# Fitting a helical minibinder to a fungal BolA domain

The target is a BolA domain-containing protein from the fungal group Pezizomycotina. Its binding site spans helices, strands and the loops beside them.

Target sequence: MDPRLPQTLSNLHINESTPATMASTSGELAETQRITPEVLKSKLIEKLEATHVEIDDKDGCGQMIEAIIVSPQFTKKTTLARHRLVNAALKEEIAAIHAWSPKCHTPEEWEKKKPQA

The starting binder, with 70 residues and two helices: QNSSKEAEAKLKLIEKIVNSIHEALQELKFKIAMTLKKLGAPEEMFKSVKAIFDKMTDALAEFLEEKKSQ

Backbone model:
Amino acid sequence: MDPRLPQTLSNLHINESTPATMASTSGELAETQRITPEVLKSKLIEKLEATHVEIDDKDGCGQMIEAIIVSPQFTKKTTLARHRLVNAALKEEIAAIHAWSPKCHTPEEWEKKKPQA
Amino acid sequence: QNSSKEAEAKLKLIEKIVNSIHEALQELKFKIAMTLKKLGAPEEMFKSVKAIFDKMTDALAEFLEEKKSQ
Repeated sequence: MDPRLPQTLSNLHINESTPATMASTSGELAETQRITPEVLKSKLIEKLEATHVEIDDKDGCGQMIEAIIVSPQFTKKTTLARHRLVNAALKEEIAAIHAWSPKCHTPEEWEKKKPQA
Repeated sequence: QNSSKEAEAKLKLIEKIVNSIHEALQELKFKIAMTLKKLGAPEEMFKSVKAIFDKMTDALAEFLEEKKSQ
């Protein structure tokens, strides 16, 4: 019983298996592309001091998202400037999806949009 | 009453027009993305359309800044 033959430890087979485990470089990273309402809301609160966030997943796949974002940082800004602030705050998330449509309000504007308020 | 009020009103009108264009472009961008999805468009087309609209947004922002500096 040679030590090398009891390498039915299959040193050749082991070597084949070892290179095949290069799955370590594989697409596990693709799963980091999950964009959830919680991630979006958390970043908007952190970066824009959002006081209210509503996320609507229009396609059910997280690829087409509408949002209502209320933040005091939108005060005295045009819609264009507000969207640029939001897009900068969520640059990586927006890049990962197909469509993003924010509706940006100040807290004062949001309070006035409530009918019967 | 004076030319200062007229200049201020003109800038406000320009701002309003720019914002209206921006809002219309955002709506169009979203509709195009929906159509691309329904047609099974490749990922590169979604990225290209998004880049085109981002450039238009930047152009609108630059135009508005130029008018504010007059």

Structures and outcomes here are computed rather than measured, with each effect reflecting how a prediction model rates the interface.

The binder's first helix runs from target Thr78, Thr79, Leu80 and His83 to the strands carrying Met64 and Ser101. Its second helix meets target Arg84 and the stretch from Ile94 to His98. Every mutation is in the binder, and each mutant is built from, and compared with, the best design so far.

## The strands and the His98 loop

The first mutant has leucine in place of Lys37, tyrosine in place of Phe46 and tryptophan in place of Leu64. It ranks lower. Leucine still touches target Met64 but loses lysine's salt bridge to Asp59, a possible cost. Tyrosine stays against target His98, while tryptophan only grazes Thr78.

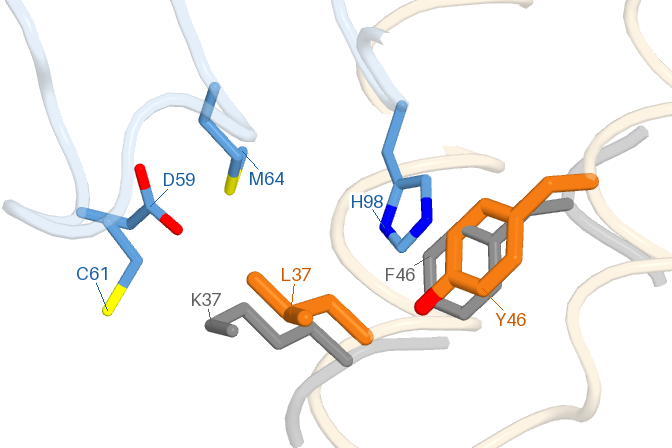
Leucine in place of Lys37 and tyrosine in place of Phe46 (old side chains gray, new orange), with target Asp59, Met64 and His98 in blue. Only one of the repeated predictions is pictured each time, with dashes for its possible hydrogen bonds; the discussion ignores those that don't recur across predictions.

Valine in place of Phe30, with leucine in place of Ala61, also ranks lower. Phenylalanine lies across a broad target patch including Met64, Glu66 and Ser101, of which valine reaches only Glu66. Leucine remains against target Arg84. Binder Asn19 also loses its hydrogen bonds to the target backbone, so the cost may not be local.

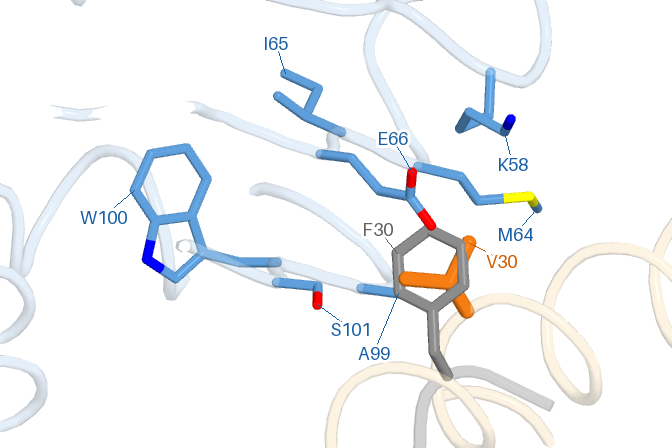
Valine in place of Phe30, with target Met64, Glu66 and Ser101.

With asparagine in place of Phe46 and proline in place of Lys50, binding is far less likely, by the model. The binder cannot be placed reliably. Lys50 had donated hydrogen bonds to the backbone of target Ile94, Ala95 and Ile97. Proline cannot do that, and may also distort the helix.

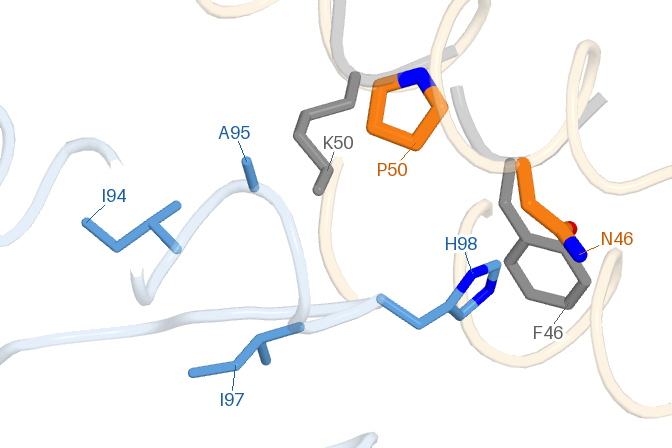
Proline in place of Lys50 and asparagine in place of Phe46, with target Ile94, Ala95, Ile97 and His98.

Glycine in place of Gln26 and valine in place of Lys50 rank far lower, again leaving the binder's position uncertain. Gln26 only brushed target His83, so losing lysine's amine is a plausible cause, though glycine could also loosen the first helix.

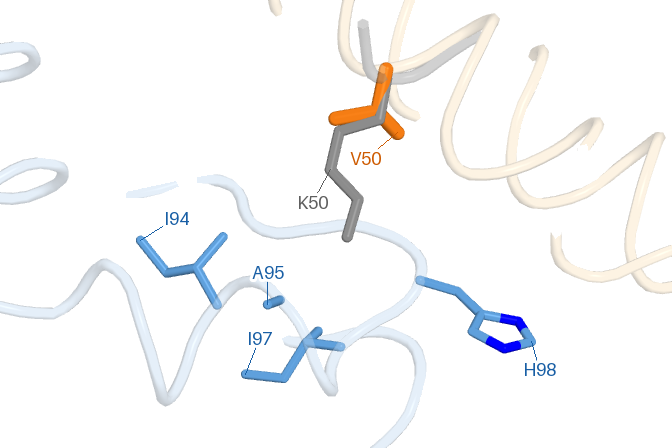
Valine in place of Lys50, with target Ile94, Ala95, Ile97 and His98.

## Around target Thr79 and His83

Next come alanine in place of Asn19, methionine in place of His22 and phenylalanine in place of Ala61. The mutant ranks far lower. Hydrogen bonds to target His83 and to the backbone of Thr79 and Leu80 disappear. Phenylalanine rests against target Leu80 and Arg84, which apparently does not compensate.

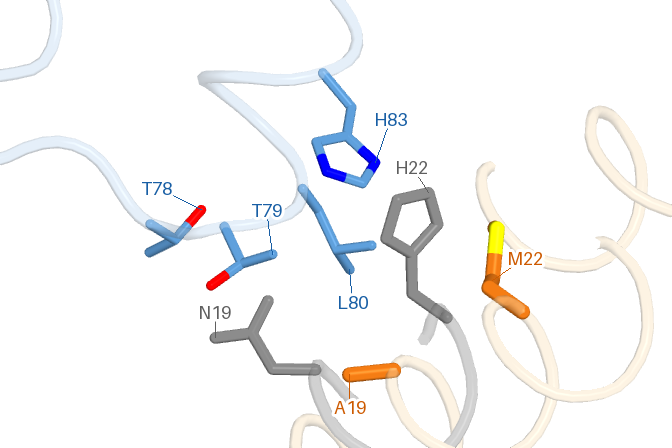
Methionine in place of His22 and alanine in place of Asn19, with target Thr79, Leu80 and His83.

Aspartate in place of Asn19, with alanine in place of Met45, ranks higher. Aspartate keeps the backbone hydrogen bonds to target Thr79 and Leu80, adds one to the Thr79 side chain and touches Thr78. A negative charge often suits the exposed NH groups at the start of a helix, which may explain the gain. Position 45 has no lasting target contact either way. Both mutations are carried forward.

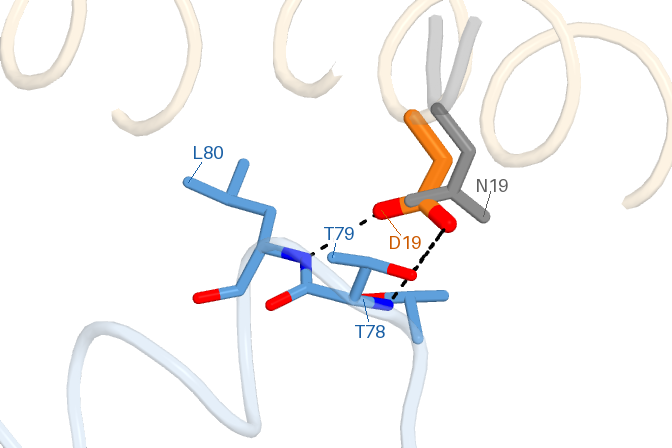
Aspartate in place of Asn19, with target Thr78, Thr79 and Leu80.

## Across the target's helices and strands

The model finds binding far less likely with aspartate in place of Glu23, leucine in place of Phe46 and alanine in place of Lys50. The shorter acid loses its hydrogen bond to target Thr79, and alanine gives up those to the backbone of Ile94, Ala95 and Ile97. Leucine still meets target His98, so the polar losses seem the likelier cause.

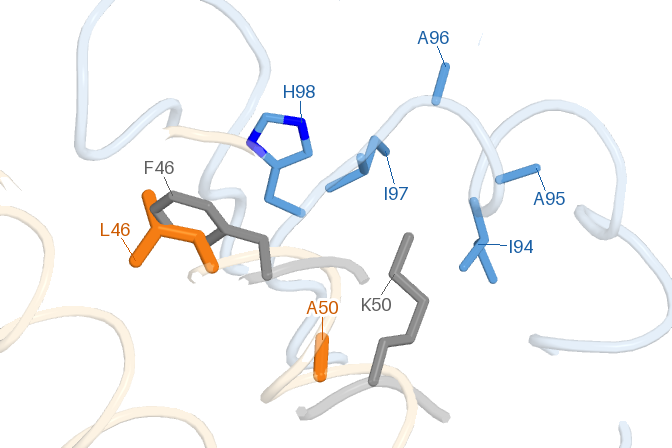
Alanine in place of Lys50 and leucine in place of Phe46, with target Ile94 through His98.

Leucine in place of His22 and isoleucine in place of Thr57 send the design far lower in rank. Leucine covers the same target residues as histidine but cannot hydrogen-bond to His83. Binder Gln26 picks up such a bond, apparently to little benefit, while Glu23 loses its bond to target Thr79. Position 57 stays at the fringe.

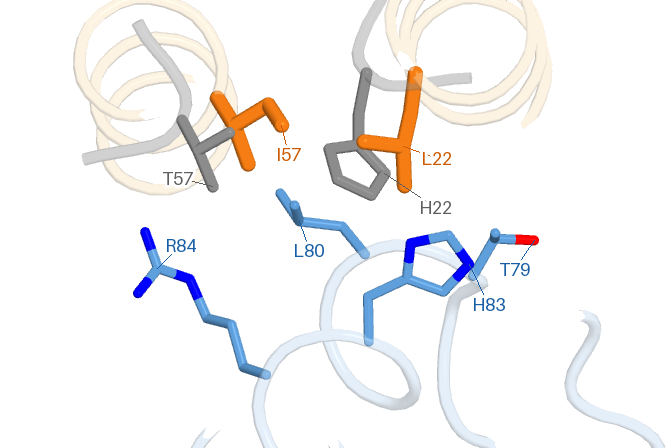
Leucine in place of His22 and isoleucine in place of Thr57, with target Thr79, Leu80, His83 and Arg84.

Leucine in place of His22 returns, now with asparagine in place of Gln1 and lysine in place of Glu65, and ranks lower. Neither companion engages the target steadily, which points to the missing hydrogen bond with target His83.

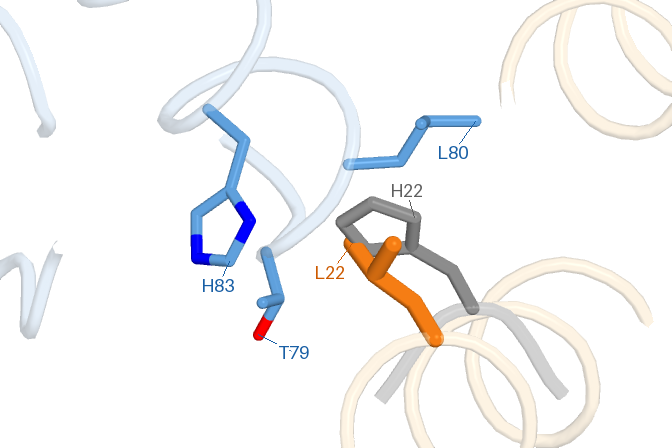
Leucine in place of His22, with target Thr79, Leu80 and His83.

A mutant with glycine in place of Asp19, tyrosine in place of Phe30 and valine in place of Lys50 ranks far lower. Tyrosine gains a hydrogen bond to target Glu66. That is probably outweighed by letting go of the target backbone around both Thr79 and Ile97.

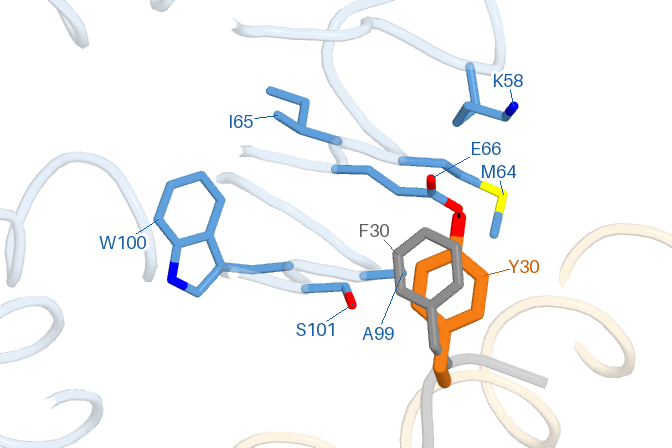
Tyrosine in place of Phe30, with target Glu66, Ala99 and Ser101.

Putting asparagine back in place of Asp19, with lysine in place of Met34, lowers the ranking. Asparagine keeps the backbone hydrogen bonds but loses the one to target Thr79's side chain. This supports a preference for aspartate, although lysine's charge beside the nonpolar target Met64 may also count.

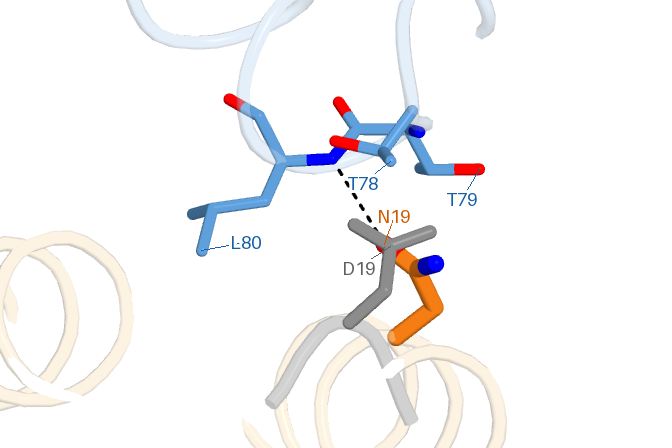
Asparagine in place of Asp19, with target Thr78, Thr79 and Leu80.

Given leucine in place of His22 and tyrosine in place of Lys50, the design is far less likely to bind, by the model. No dependable arrangement emerges. The original side chains bonded to separate parts of the site, and replacing both may leave too little to orient the binder.

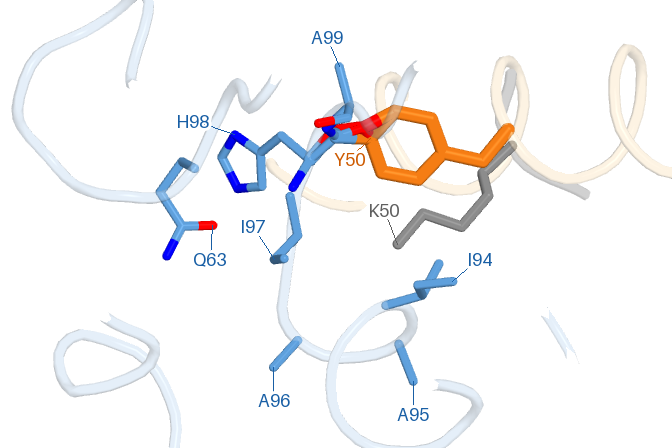
Tyrosine in place of Lys50, with target Ile94 through Ala99.

## The face around Met64, His98 and Ser101

Arginine in place of Phe30, valine in place of Ala33 and tryptophan in place of Asp58 together rank lower. Arginine forms a salt bridge with target Glu66, and valine sits against Met64 and Ala99. But the salt bridge to target Arg84 goes, as do binder Lys50's bonds to the target backbone, probably a poor trade.

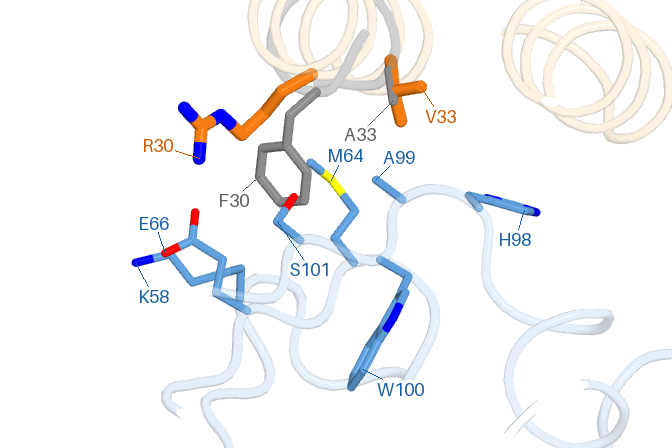
Arginine in place of Phe30 and valine in place of Ala33, with target Met64, Glu66 and Ala99.

The ranking also falls with asparagine in place of Glu15, glutamine in place of Glu23 and aspartate in place of Glu43. Aspartate keeps the hydrogen bond to target His98 but no longer lies snugly against it, and glutamine lets go of Thr79. Either loss could matter, while position 15 only skims target Thr78 before and after.

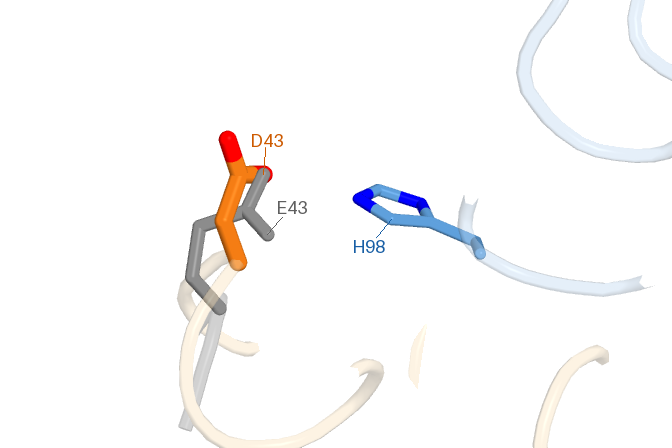
Aspartate in place of Glu43, with target His98.

Methionine in place of Lys37, valine in place of Phe46 and glutamine in place of Lys50 make binding less likely, by the model. Methionine trades the salt bridge to target Asp59 for contact with Gln63 and His98, and valine stays on His98. Glutamine bonds to that residue's backbone instead of lysine's partners, perhaps a partial substitute.

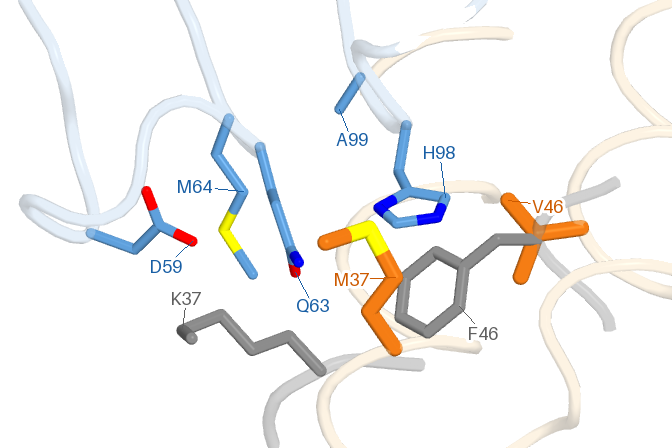
Methionine in place of Lys37 and valine in place of Phe46, with target Asp59, Gln63, Met64 and His98.

With alanine in place of Lys29, threonine in place of Phe30 and serine in place of Lys37, the mutant ranks higher. Threonine hydrogen-bonds to target Ser101, which may help. Yet the broad aromatic contact and the salt bridge to target Asp59 are gone, and position 29 has no steady partner, so contacts explain the gain only partly. All three mutations join the best design so far.

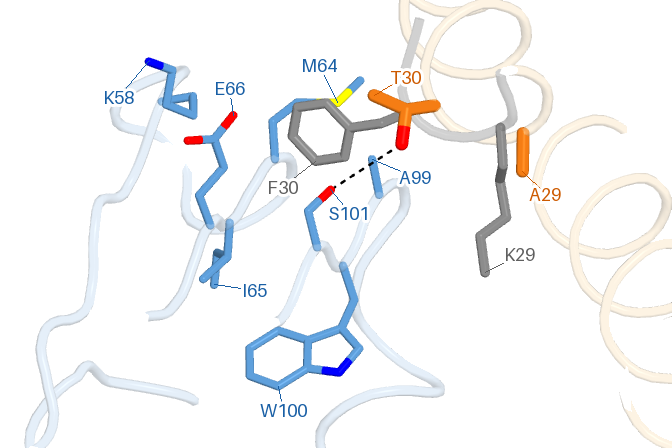
Threonine in place of Phe30 and alanine in place of Lys29, with target Met64, Glu66 and Ser101.

## Beside target Leu80 and Arg84

Phenylalanine in place of His22, with valine in place of Thr57, ranks lower. The new ring still meets target Thr79, Leu80 and His83, and valine settles against Arg84. The hydrogen bond to His83 is missing, suggesting that a ring alone is not enough.

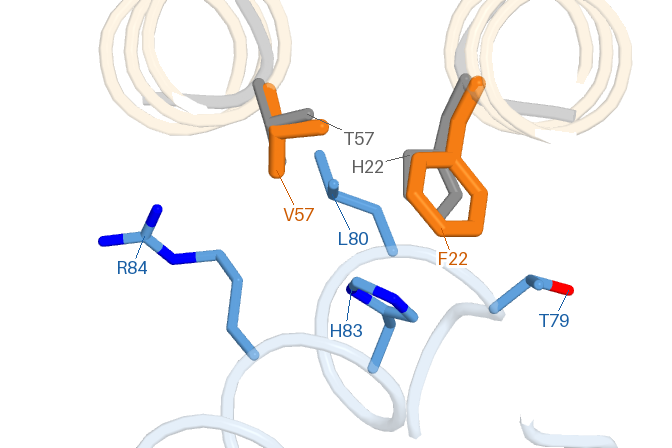
Phenylalanine in place of His22 and valine in place of Thr57, with target Thr79, Leu80, His83 and Arg84.

Serine in place of Ala33 and valine in place of Thr57 leave the design less likely to bind, by the model. Serine bonds to the backbone of target His98, while valine hardly reaches Leu80 and Arg84. Binder Asp19, His22 and Thr30 lose their bonds to the side chains of target Thr79, His83 and Ser101, respectively, which probably outweighs the gain.

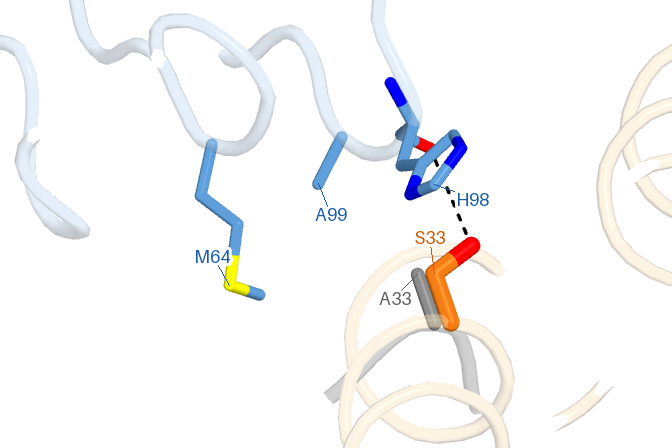
Serine in place of Ala33, with target Met64, His98 and Ala99.

## The whole interface

The best design overall carries Asp19, Ala29, Thr30, Ser37 and Ala45. It ranks far higher than the start, and its interface is predicted with confidence.

Its sequence: QNSSKEAEAKLKLIEKIVDSIHEALQELATKIAMTLSKLGAPEEAFKSVKAIFDKMTDALAEFLEEKKSQ

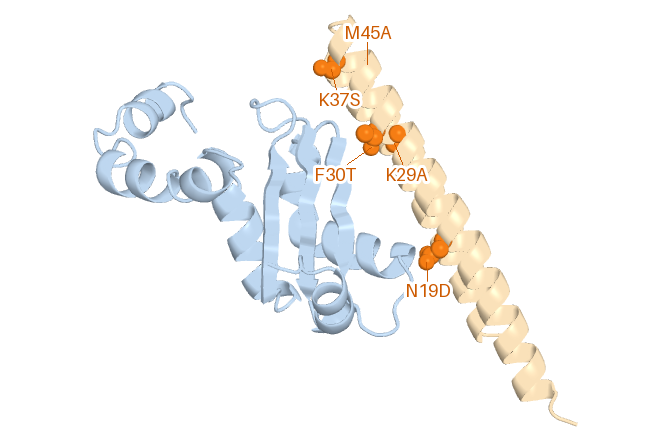
The final complex, with the target pale blue, the binder pale orange and side chains that differ from the start as orange spheres.

The predictions favor well-placed hydrogen bonds over added bulk, though mutations always came in groups, so each position's role is inferred. The binder fares best with aspartate at 19 for the backbone of target Thr79 and Leu80, histidine at 22 for His83, and lysine at 50 for the backbone of Ile94 and Ile97.

In support, the favored design keeps Glu43 and Phe46 against target His98, and acidic Asp58 and small Ala61 beside target Arg84. Binder position 30 need not be aromatic: threonine, bonded to target Ser101, belongs to a higher-ranking mutant, unlike valine, tyrosine or arginine. In that setting, position 37 can do without its charge.

The predictions argue against nonpolar replacements for binder His22, against replacing Lys50, and against new contacts that come at the expense of the hydrogen bonds made by positions 19, 22 and 50.